# Editing a minibinder against a bacterial STAS domain protein

The target, a STAS domain-containing protein from Pseudomonadota: MNDLGDRIEVAGAMTLAAAKALLAEGKTFLARADAVFDLAGVTDVDSSGLAVVFGWQREAKRLGKNIRIANPPHNLRSLADVYGVSELLPF

The starting binder, 81 residues long: SPEEIIEIMKKNLKKMLESDEDSDEEILKSFRSLVKEMLEEFGDEEELESIDFDEYDPPELYIILFEKYLKILKKAKEAEQ

Modelled complex:
């Protein structure tokens, strides 16, 4: 993940293999400041990627930080709809 | 029925995401047992072994296990046809 100053660039796959690292790295950014996670470079998302987004959101709430997701992949909302939680996404 | 189970799972997930209740772990234990039973019958236990349970909070882990459950249900329906 790349800190661009005004947003944090996420690239590649947001899947089970990457989920642990993405979750941990995003939490370190949230520990310092409000964060906008930019998903424009994300090539693939599954339910583990959805879990990462909600994990960041829960960490932000714990720390009193604001979180937003910019440029969400289309299927991220569709995945959230499968689980009935699409209205909870931080877009 | 699978439909009833899916509705219960959706309710549990929404409740977990909206609150910090201590009961999250009880919900996760019940779900983990169901997924394990389904994987032993229809699936491959390797999918469970790939999950690092210690690295996720309960709601995140619940989402990952929910996906595994839906995959098992899809395989079971295909096997019946």
């Amino acid at each position: 993940m790349n800190d661009l100053g005004d947003r944090i660039e996420v690239a590649g796959a947001m899947t089970l293999a990457a989920a642990k690292a993405l979750l941990a790295e995003g939490k370190t950014f949230l520990a310092r400041a409000d964060a906008v996670f930019d998903l424009a470079g994300v090539t693939d998302v599954d339910s583990s990627g959805l879990a990462v987004v909600f994990g960041w959101q829960r960490e932000a709430k714990r720390l009193g930080k604001n979180i937003r997701i910019a440029n969400p992949p289309h299927n991220l909302r569709s995945l959230a709809d499968v689980y009935g939680v699409s209205e909870l996404l931080p877009f | 029925s699978p439909e009833e189970i899916i509705e219960i799972m959706k309710k549990n997930l929404k409740k977990m995401l909206e609150s910090d209740e201590d009961s999250d772990e009880e919900i996760l234990k019940s779900f983990r047992s169901l997924v394990k039973e389904m994987l032993e019958e229809f699936g491959d236990e390797e999918e469970l072994e790939s999950i690092d349970f210690d690295e996720y909070d309960p709601p995140e882990l619940y989402i990952i296990l929910f996906e595994k459950y839906l995959k098992i249900l899809k395989k079971a329906k295909e096997a019946e046809q």

The site is mostly helical. On the target, Ala51, Phe54, Tyr83, Val85 and Leu88 offer nonpolar surface, bordered by charged Lys20, Asp46, Arg58 and Glu87. The binder meets it with helices 1 and 4 and its loops. All structures and outcomes here are a model's predictions, unverified by experiment.

## Helix 4 and the centre of the site

Would I63V+F66A be a predicted step backward? In binder helix 4, Ile63 rests on the target's Ser47, Ala51 and Phe54, and Phe66 on its Tyr83.

Result: Yes, modelled binding worsens, and the starting design remains the running best. The mutant cannot be placed with confidence. Both edits shrink nonpolar side chains, probably leaving gaps.

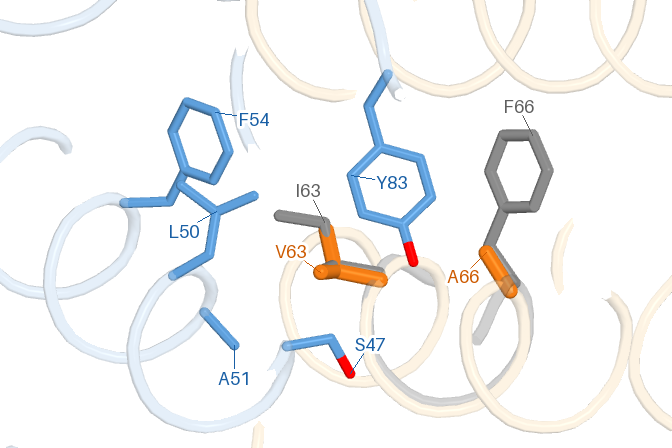
I63V+F66A near the target's Ser47, Ala51, Phe54 and Tyr83, with old side chains gray, new ones orange and target residues blue. Throughout, dashed lines are the polar contacts of just the one model drawn; the discussion ignores those that don't recur across predictions.

Does S50E+E60M improve predicted recognition? Ser50 in binder helix 3 has no stable contact. Glu60 in helix 4 lies against the target's Ala51 and Gly55, hydrogen bonding to the latter's backbone.

Result: Yes, and this mutant becomes the running best. Met60 gives up the hydrogen bond but adds the target's Leu23 and Val52, while Glu50 grazes its Leu16. Binder Asp20 loses a salt bridge to the target's Arg58. Methionine plausibly suits this greasy patch better than a charge, though neither edit is tested alone.

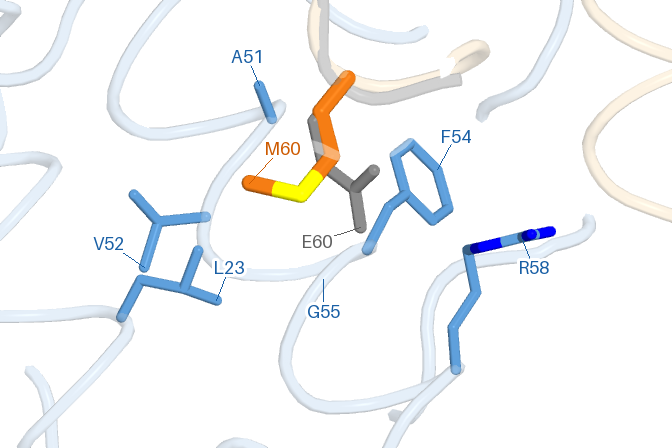
E60M among the target's Leu23, Ala51, Val52 and Gly55.

## Helix 1 and the outlying positions

Does L13M+E55M compromise predicted recognition? Leu13 in binder helix 1 touches the target's Tyr83 and Val85, and Glu55, in a loop, touches its Lys20.

Result: No, it is about the same, and the running best stands. Each methionine keeps its predecessor's partners, suggesting that both positions accept a flexible nonpolar chain.

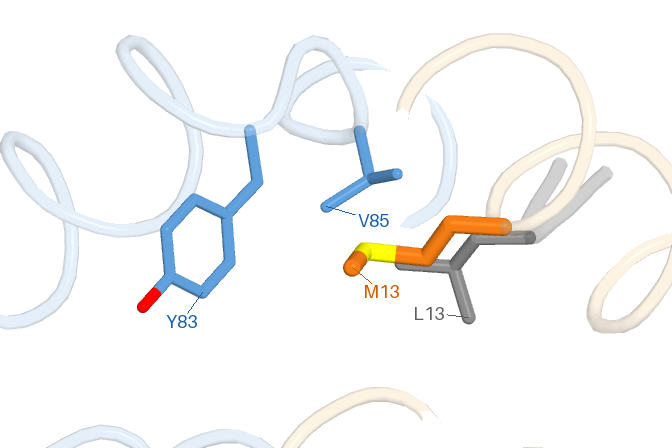
L13M beside the target's Tyr83 and Val85.

What is the expected binding consequence of F42Y+E50K? Phe42 in binder helix 2 has no lasting contact, and Glu50 only brushes the target's Leu16.

Result: Reduced binding. Neither new residue engages the target. Binder Asp57 gains a salt bridge to the target's Lys27, but binder Asp52 loses one to its Lys20. The effect may be indirect, through a shifted loop.

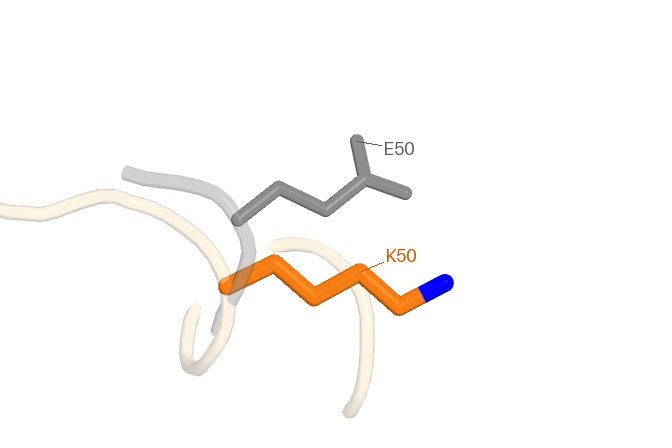
E50K, with the old binder laid onto the new pose and no target residue close enough to draw.

With L28R, would the binder be predicted to hold on more firmly? Leu28 in binder helix 2 makes no steady contact with the target.

Result: No, far less firmly. The model finds no reliable pose. A charge replacing leucine may disrupt the binder's own core.

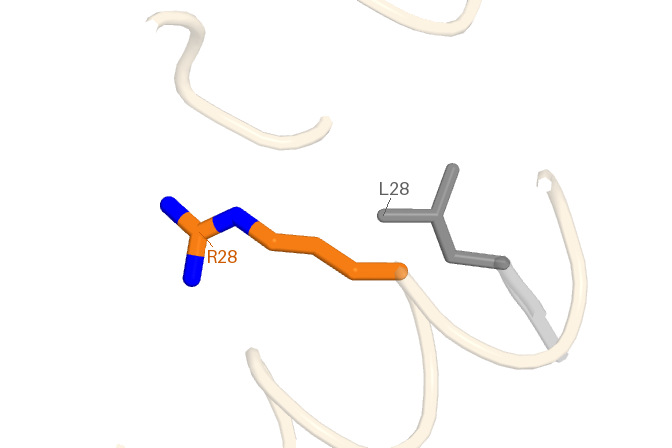
L28R, with the mutant laid onto the earlier pose and no target residue close enough to draw.

## Around the target's Tyr83 and Leu88

Would E49N+F66L be a step backward in predicted binding? Glu49 in binder helix 3 is not a contact, while Phe66 leans on the target's Tyr83.

Result: No, a step forward, giving a new running best. Leu66 still meets Tyr83, Asn49 stays clear, and binder Lys10 gains a hydrogen bond to the backbone of the target's Val82. The smaller leucine may let the helices settle closer, but Asn49 could also contribute.

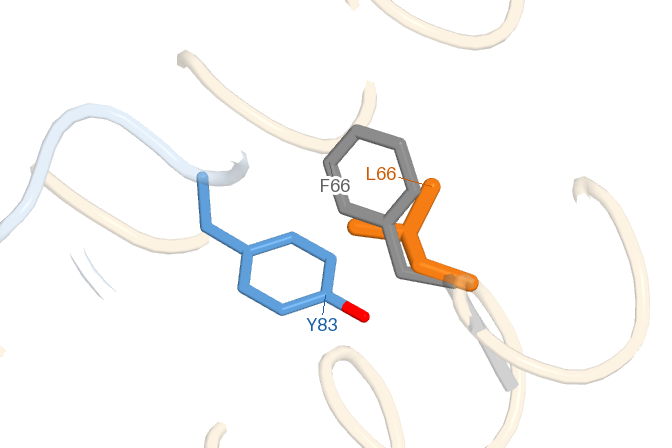
F66L next to the target's Tyr83.

Does L13Y+K68F give better modelled recognition? Binder Leu13 sits on the target's Val85, and Lys68 in helix 4 skims its Leu16.

Result: No, it is far worse, with no dependable pose. Tyrosine may be too bulky at position 13, although Phe68 could share the blame.

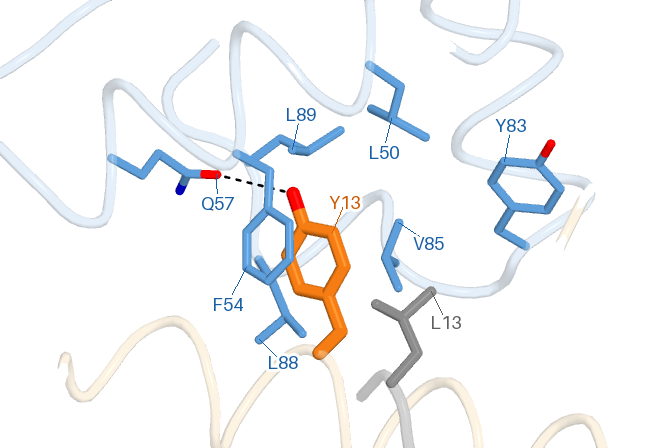
L13Y near the target's Leu50, Phe54, Tyr83, Val85 and Leu88.

Does L17V+I51A impair computed recognition? Leu17 in binder helix 1 nestles among the target's Phe54, Val85 and Leu88. Ile51, in a loop, touches its Leu16.

Result: Yes, severely. Val17 no longer reaches Val85, Ala51 of the binder leaves Leu16, and the binder's Asp52 loses its salt bridge. New contacts elsewhere apparently cannot replace the lost nonpolar packing.

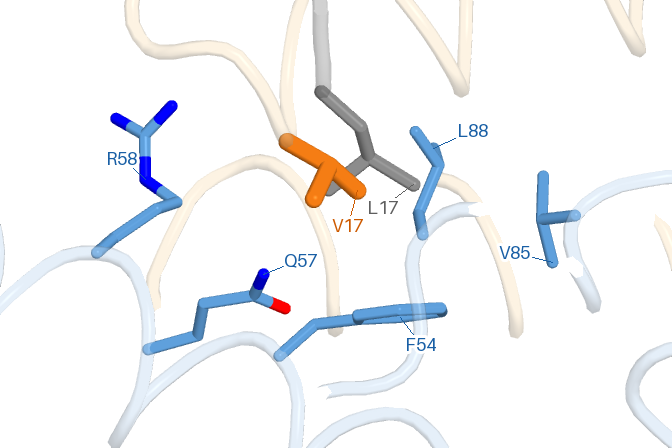
L17V facing the target's Phe54, Val85 and Leu88.

What does P2W do to predicted binding? Pro2, at the start of binder helix 1, has no regular partner on the target.

Result: Binding is reduced. Trp2 finds no partner either, so the contacts leave this loss unexplained.

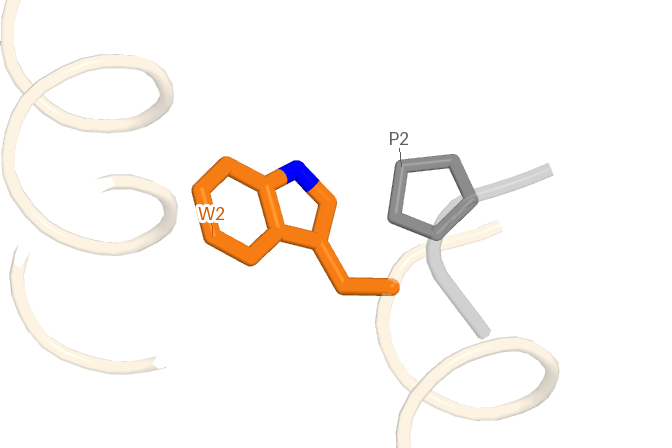
P2W, with the old binder laid onto the new pose and no target residue close enough to draw.

Would I8E+E18K+E21D+Y56F be expected to tighten the binder's hold? Binder Ile8 and Glu21 make no stable contacts. Glu18 in helix 1 touches the target's Leu88, close to its like-charged Glu87. Loop residue Tyr56 covers the target's Ala19, Lys20 and Leu23, hydrogen bonding to the Lys20 backbone.

Result: Yes, and all four edits pass into the running best. Phe56 keeps the packing without the hydrogen bond, Lys18 lightly touches the target's Lys61 and Leu88, and Glu8 and Asp21 stay clear. Relief of repulsion from Glu87 is a plausible reason, but no edit is isolated.

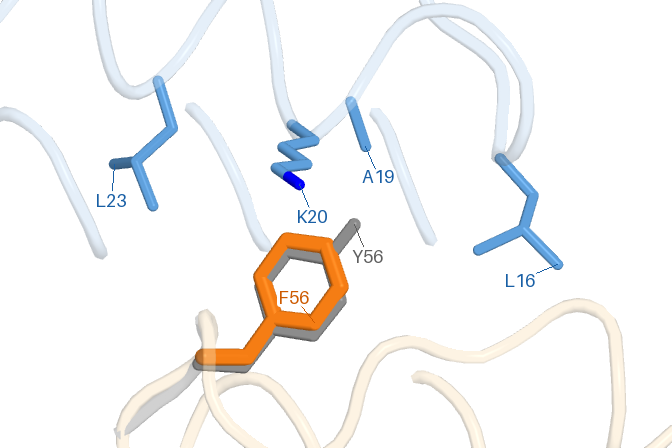
Y56F against the target's Ala19, Lys20 and Leu23.

Would L66Y set predicted binding back? Binder Leu66 lies against the target's Tyr83.

Result: Yes, it worsens. Tyr66 keeps that contact, but binder Lys10 loses its hydrogen bond to the target's Val82, and binder Asp52 and Phe56 let go of its Lys20. The hydrogen bond appeared when Phe66 became leucine, so a ring here may nudge the binder out of position.

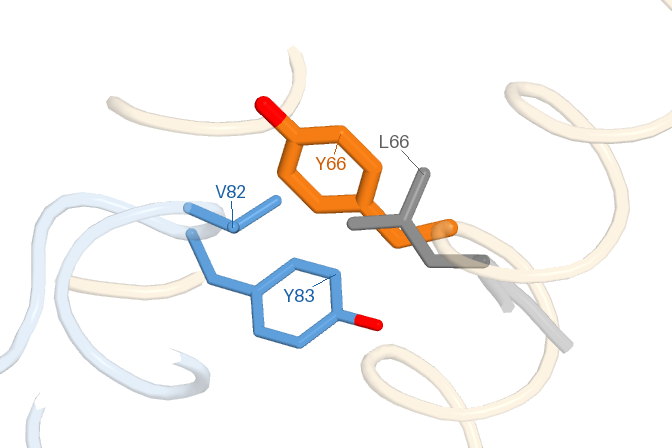
L66Y beside the target's Val82 and Tyr83.

Does L17S+E67D improve expected recognition? Binder Leu17 contacts the target's Phe54, Val85 and Leu88. Glu67 in helix 4 touches and hydrogen bonds to its Ser47, near the like-charged Asp46.

Result: No, it falls sharply. Asp67 hydrogen bonds to both Ser47 and Tyr83, but Ser17 retains only Phe54. As with valine, shortening position 17 probably leaves the nonpolar patch poorly filled.

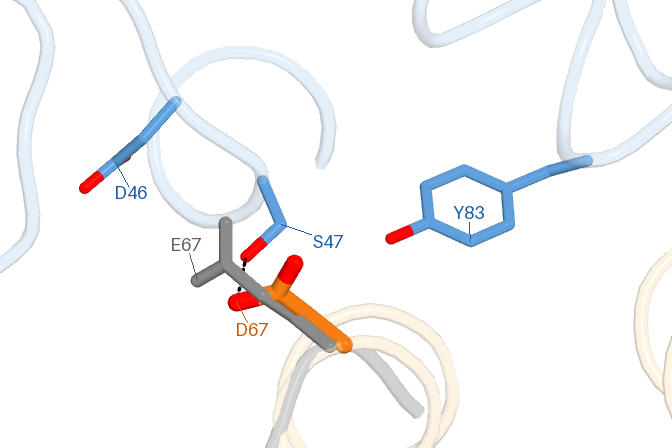
E67D near the target's Asp46, Ser47 and Tyr83.

Does L13V+D52N compromise modelled recognition? Binder Leu13 meets the target's Val85, and Asp52, in a loop, forms a salt bridge with its Lys20.

Result: Yes, it does. Val13 only grazes the target's Tyr83 and Val85, while neutral Asn52 and nearby Phe56 lose touch with Lys20. Shorter reach, lost charge pairing or both could be responsible.

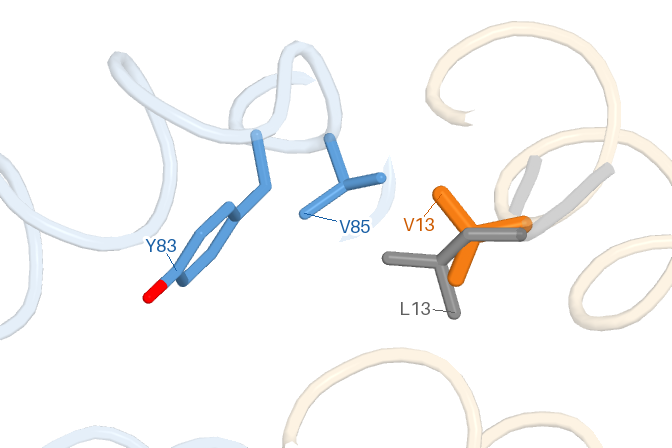
L13V beside the target's Tyr83 and Val85.

## Helix 4 and its surroundings

How does I72A affect predicted binding? Ile72 in binder helix 4 makes no persistent contact with the target.

Result: Binding is enhanced, and this mutant is the new running best. Ala72 is not a contact either, but binder Ile64 now reaches the target's Leu16. The smaller side chain may let helix 4 seat differently.

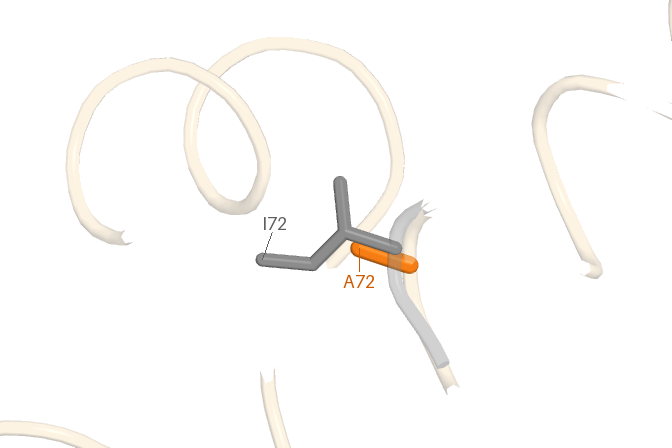
I72A, with no target residue close enough to draw.

With M38L+L70I, would the modelled grip be firmer? Met38 in binder helix 2 has no steady partner on the target, and Leu70 in helix 4 brushes its Tyr83.

Result: No, less firm. The new residues behave like the old, yet binder Ile64 loses the target's Leu16 and binder Asp57 stops packing against its Arg58. Altered packing within the binder may be the cause.

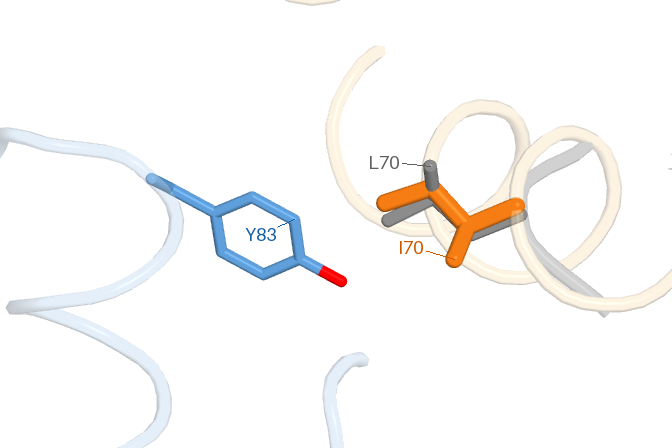
L70I near the target's Tyr83.

Would D52N+E67A be a predicted step backward? Binder Asp52 pairs with the target's Lys20. Glu67, though near the target's Asp46, hydrogen bonds to both the side chain and backbone of its Ser47.

Result: Yes, binding worsens. Asn52 touches Lys20 without a salt bridge, and Ala67 merely skims Ser47 and Tyr83. The lost polar bonds seem to outweigh any relief of repulsion.

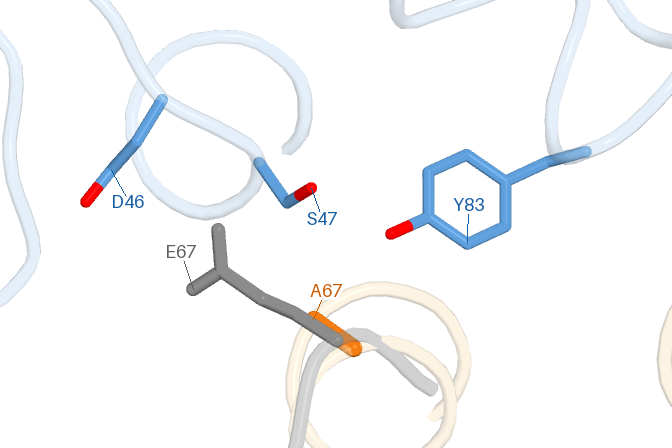
E67A near the target's Asp46, Ser47 and Tyr83.

Does L13W+F56Y improve computed recognition? Binder Leu13 rests on the target's Tyr83 and Val85, and Phe56 on its Ala19, Lys20 and Leu23.

Result: No, it is much worse. Trp13 adds the target's Leu50 and Phe54, but binder Ile63 loses Phe54 and Tyr56 keeps only Lys20. Earlier running bests tolerate Tyr56, so the likelier cause is tryptophan wedging into the interface.

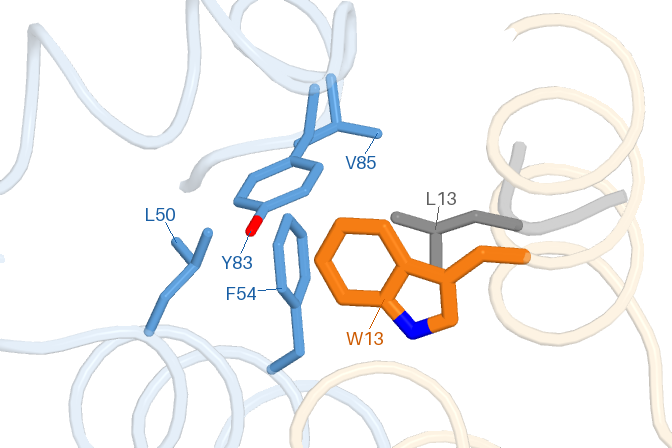
L13W among the target's Leu50, Phe54, Tyr83 and Val85.

Does S33K+L34K weaken predicted recognition? Ser33 and Leu34 in binder helix 2 have no stable contact with the target.

Result: No, it is essentially unaffected, and the running best stays. Binder Glu55 gains a salt bridge to the target's Lys20, but neither new lysine joins the interface, which may explain the indifference.

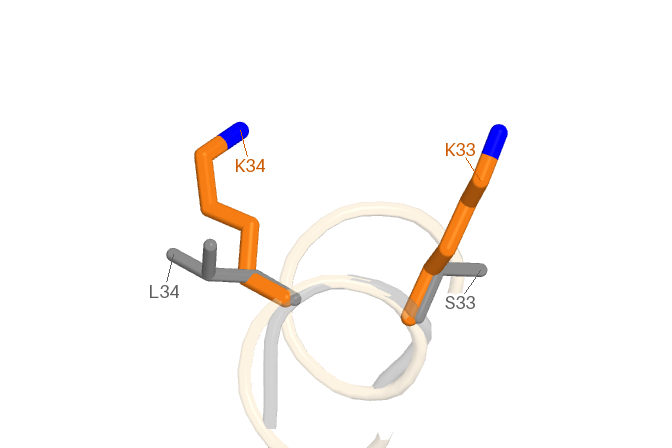
S33K+L34K, with no target residue close enough to draw.

## The whole interface

The best design carries I8E+E18K+E21D+E49N+S50E+Y56F+E60M+F66L+I72A. It has a confidently modelled interface and is predicted to bind far better than the start.

Its sequence: SPEEIIEEMKKNLKKMLKSDDDSDEEILKSFRSLVKEMLEEFGDEEELNEIDFDEFDPPMLYIILLEKYLKALKKAKEAEQ

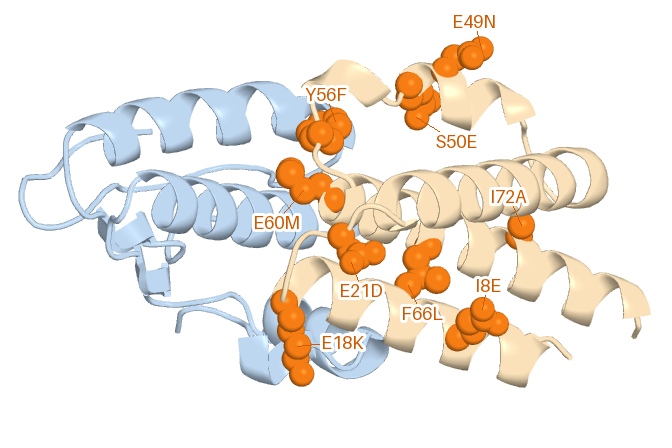
The final complex, target pale blue and binder pale orange, with side chains that differ from the start as orange spheres.

What does this target want? The predictions favor nonpolar side chains that fit without crowding. On the binder, that means Leu17 against the target's Phe54, Val85 and Leu88, leucine or methionine at 13 against its Tyr83 and Val85, and Leu66 on its Tyr83. Binder Met60, Ile63 and Ile64 cover the area around the target's Ala51, while Phe56 lies over its Ala19 and Leu23.

At the rim, the favored designs pair binder Asp52 with the target's Lys20, Asp20 and Asp57 with its Arg58, and Lys14 with its Glu87. Binder Glu67 hydrogen bonds to the target's Ser47, and Lys10 to its Val82 backbone. Binder position 18 is lysine in place of an acid near the target's Glu87.

The predictions argue against rings or valine at binder position 13, shorter side chains at 17, tyrosine at 66, a neutral residue at 52 and arginine at 28, though only the verdicts on 66 and 28 rest on single edits. More contacts need not mean a better fit, and positions away from the target can matter in either direction.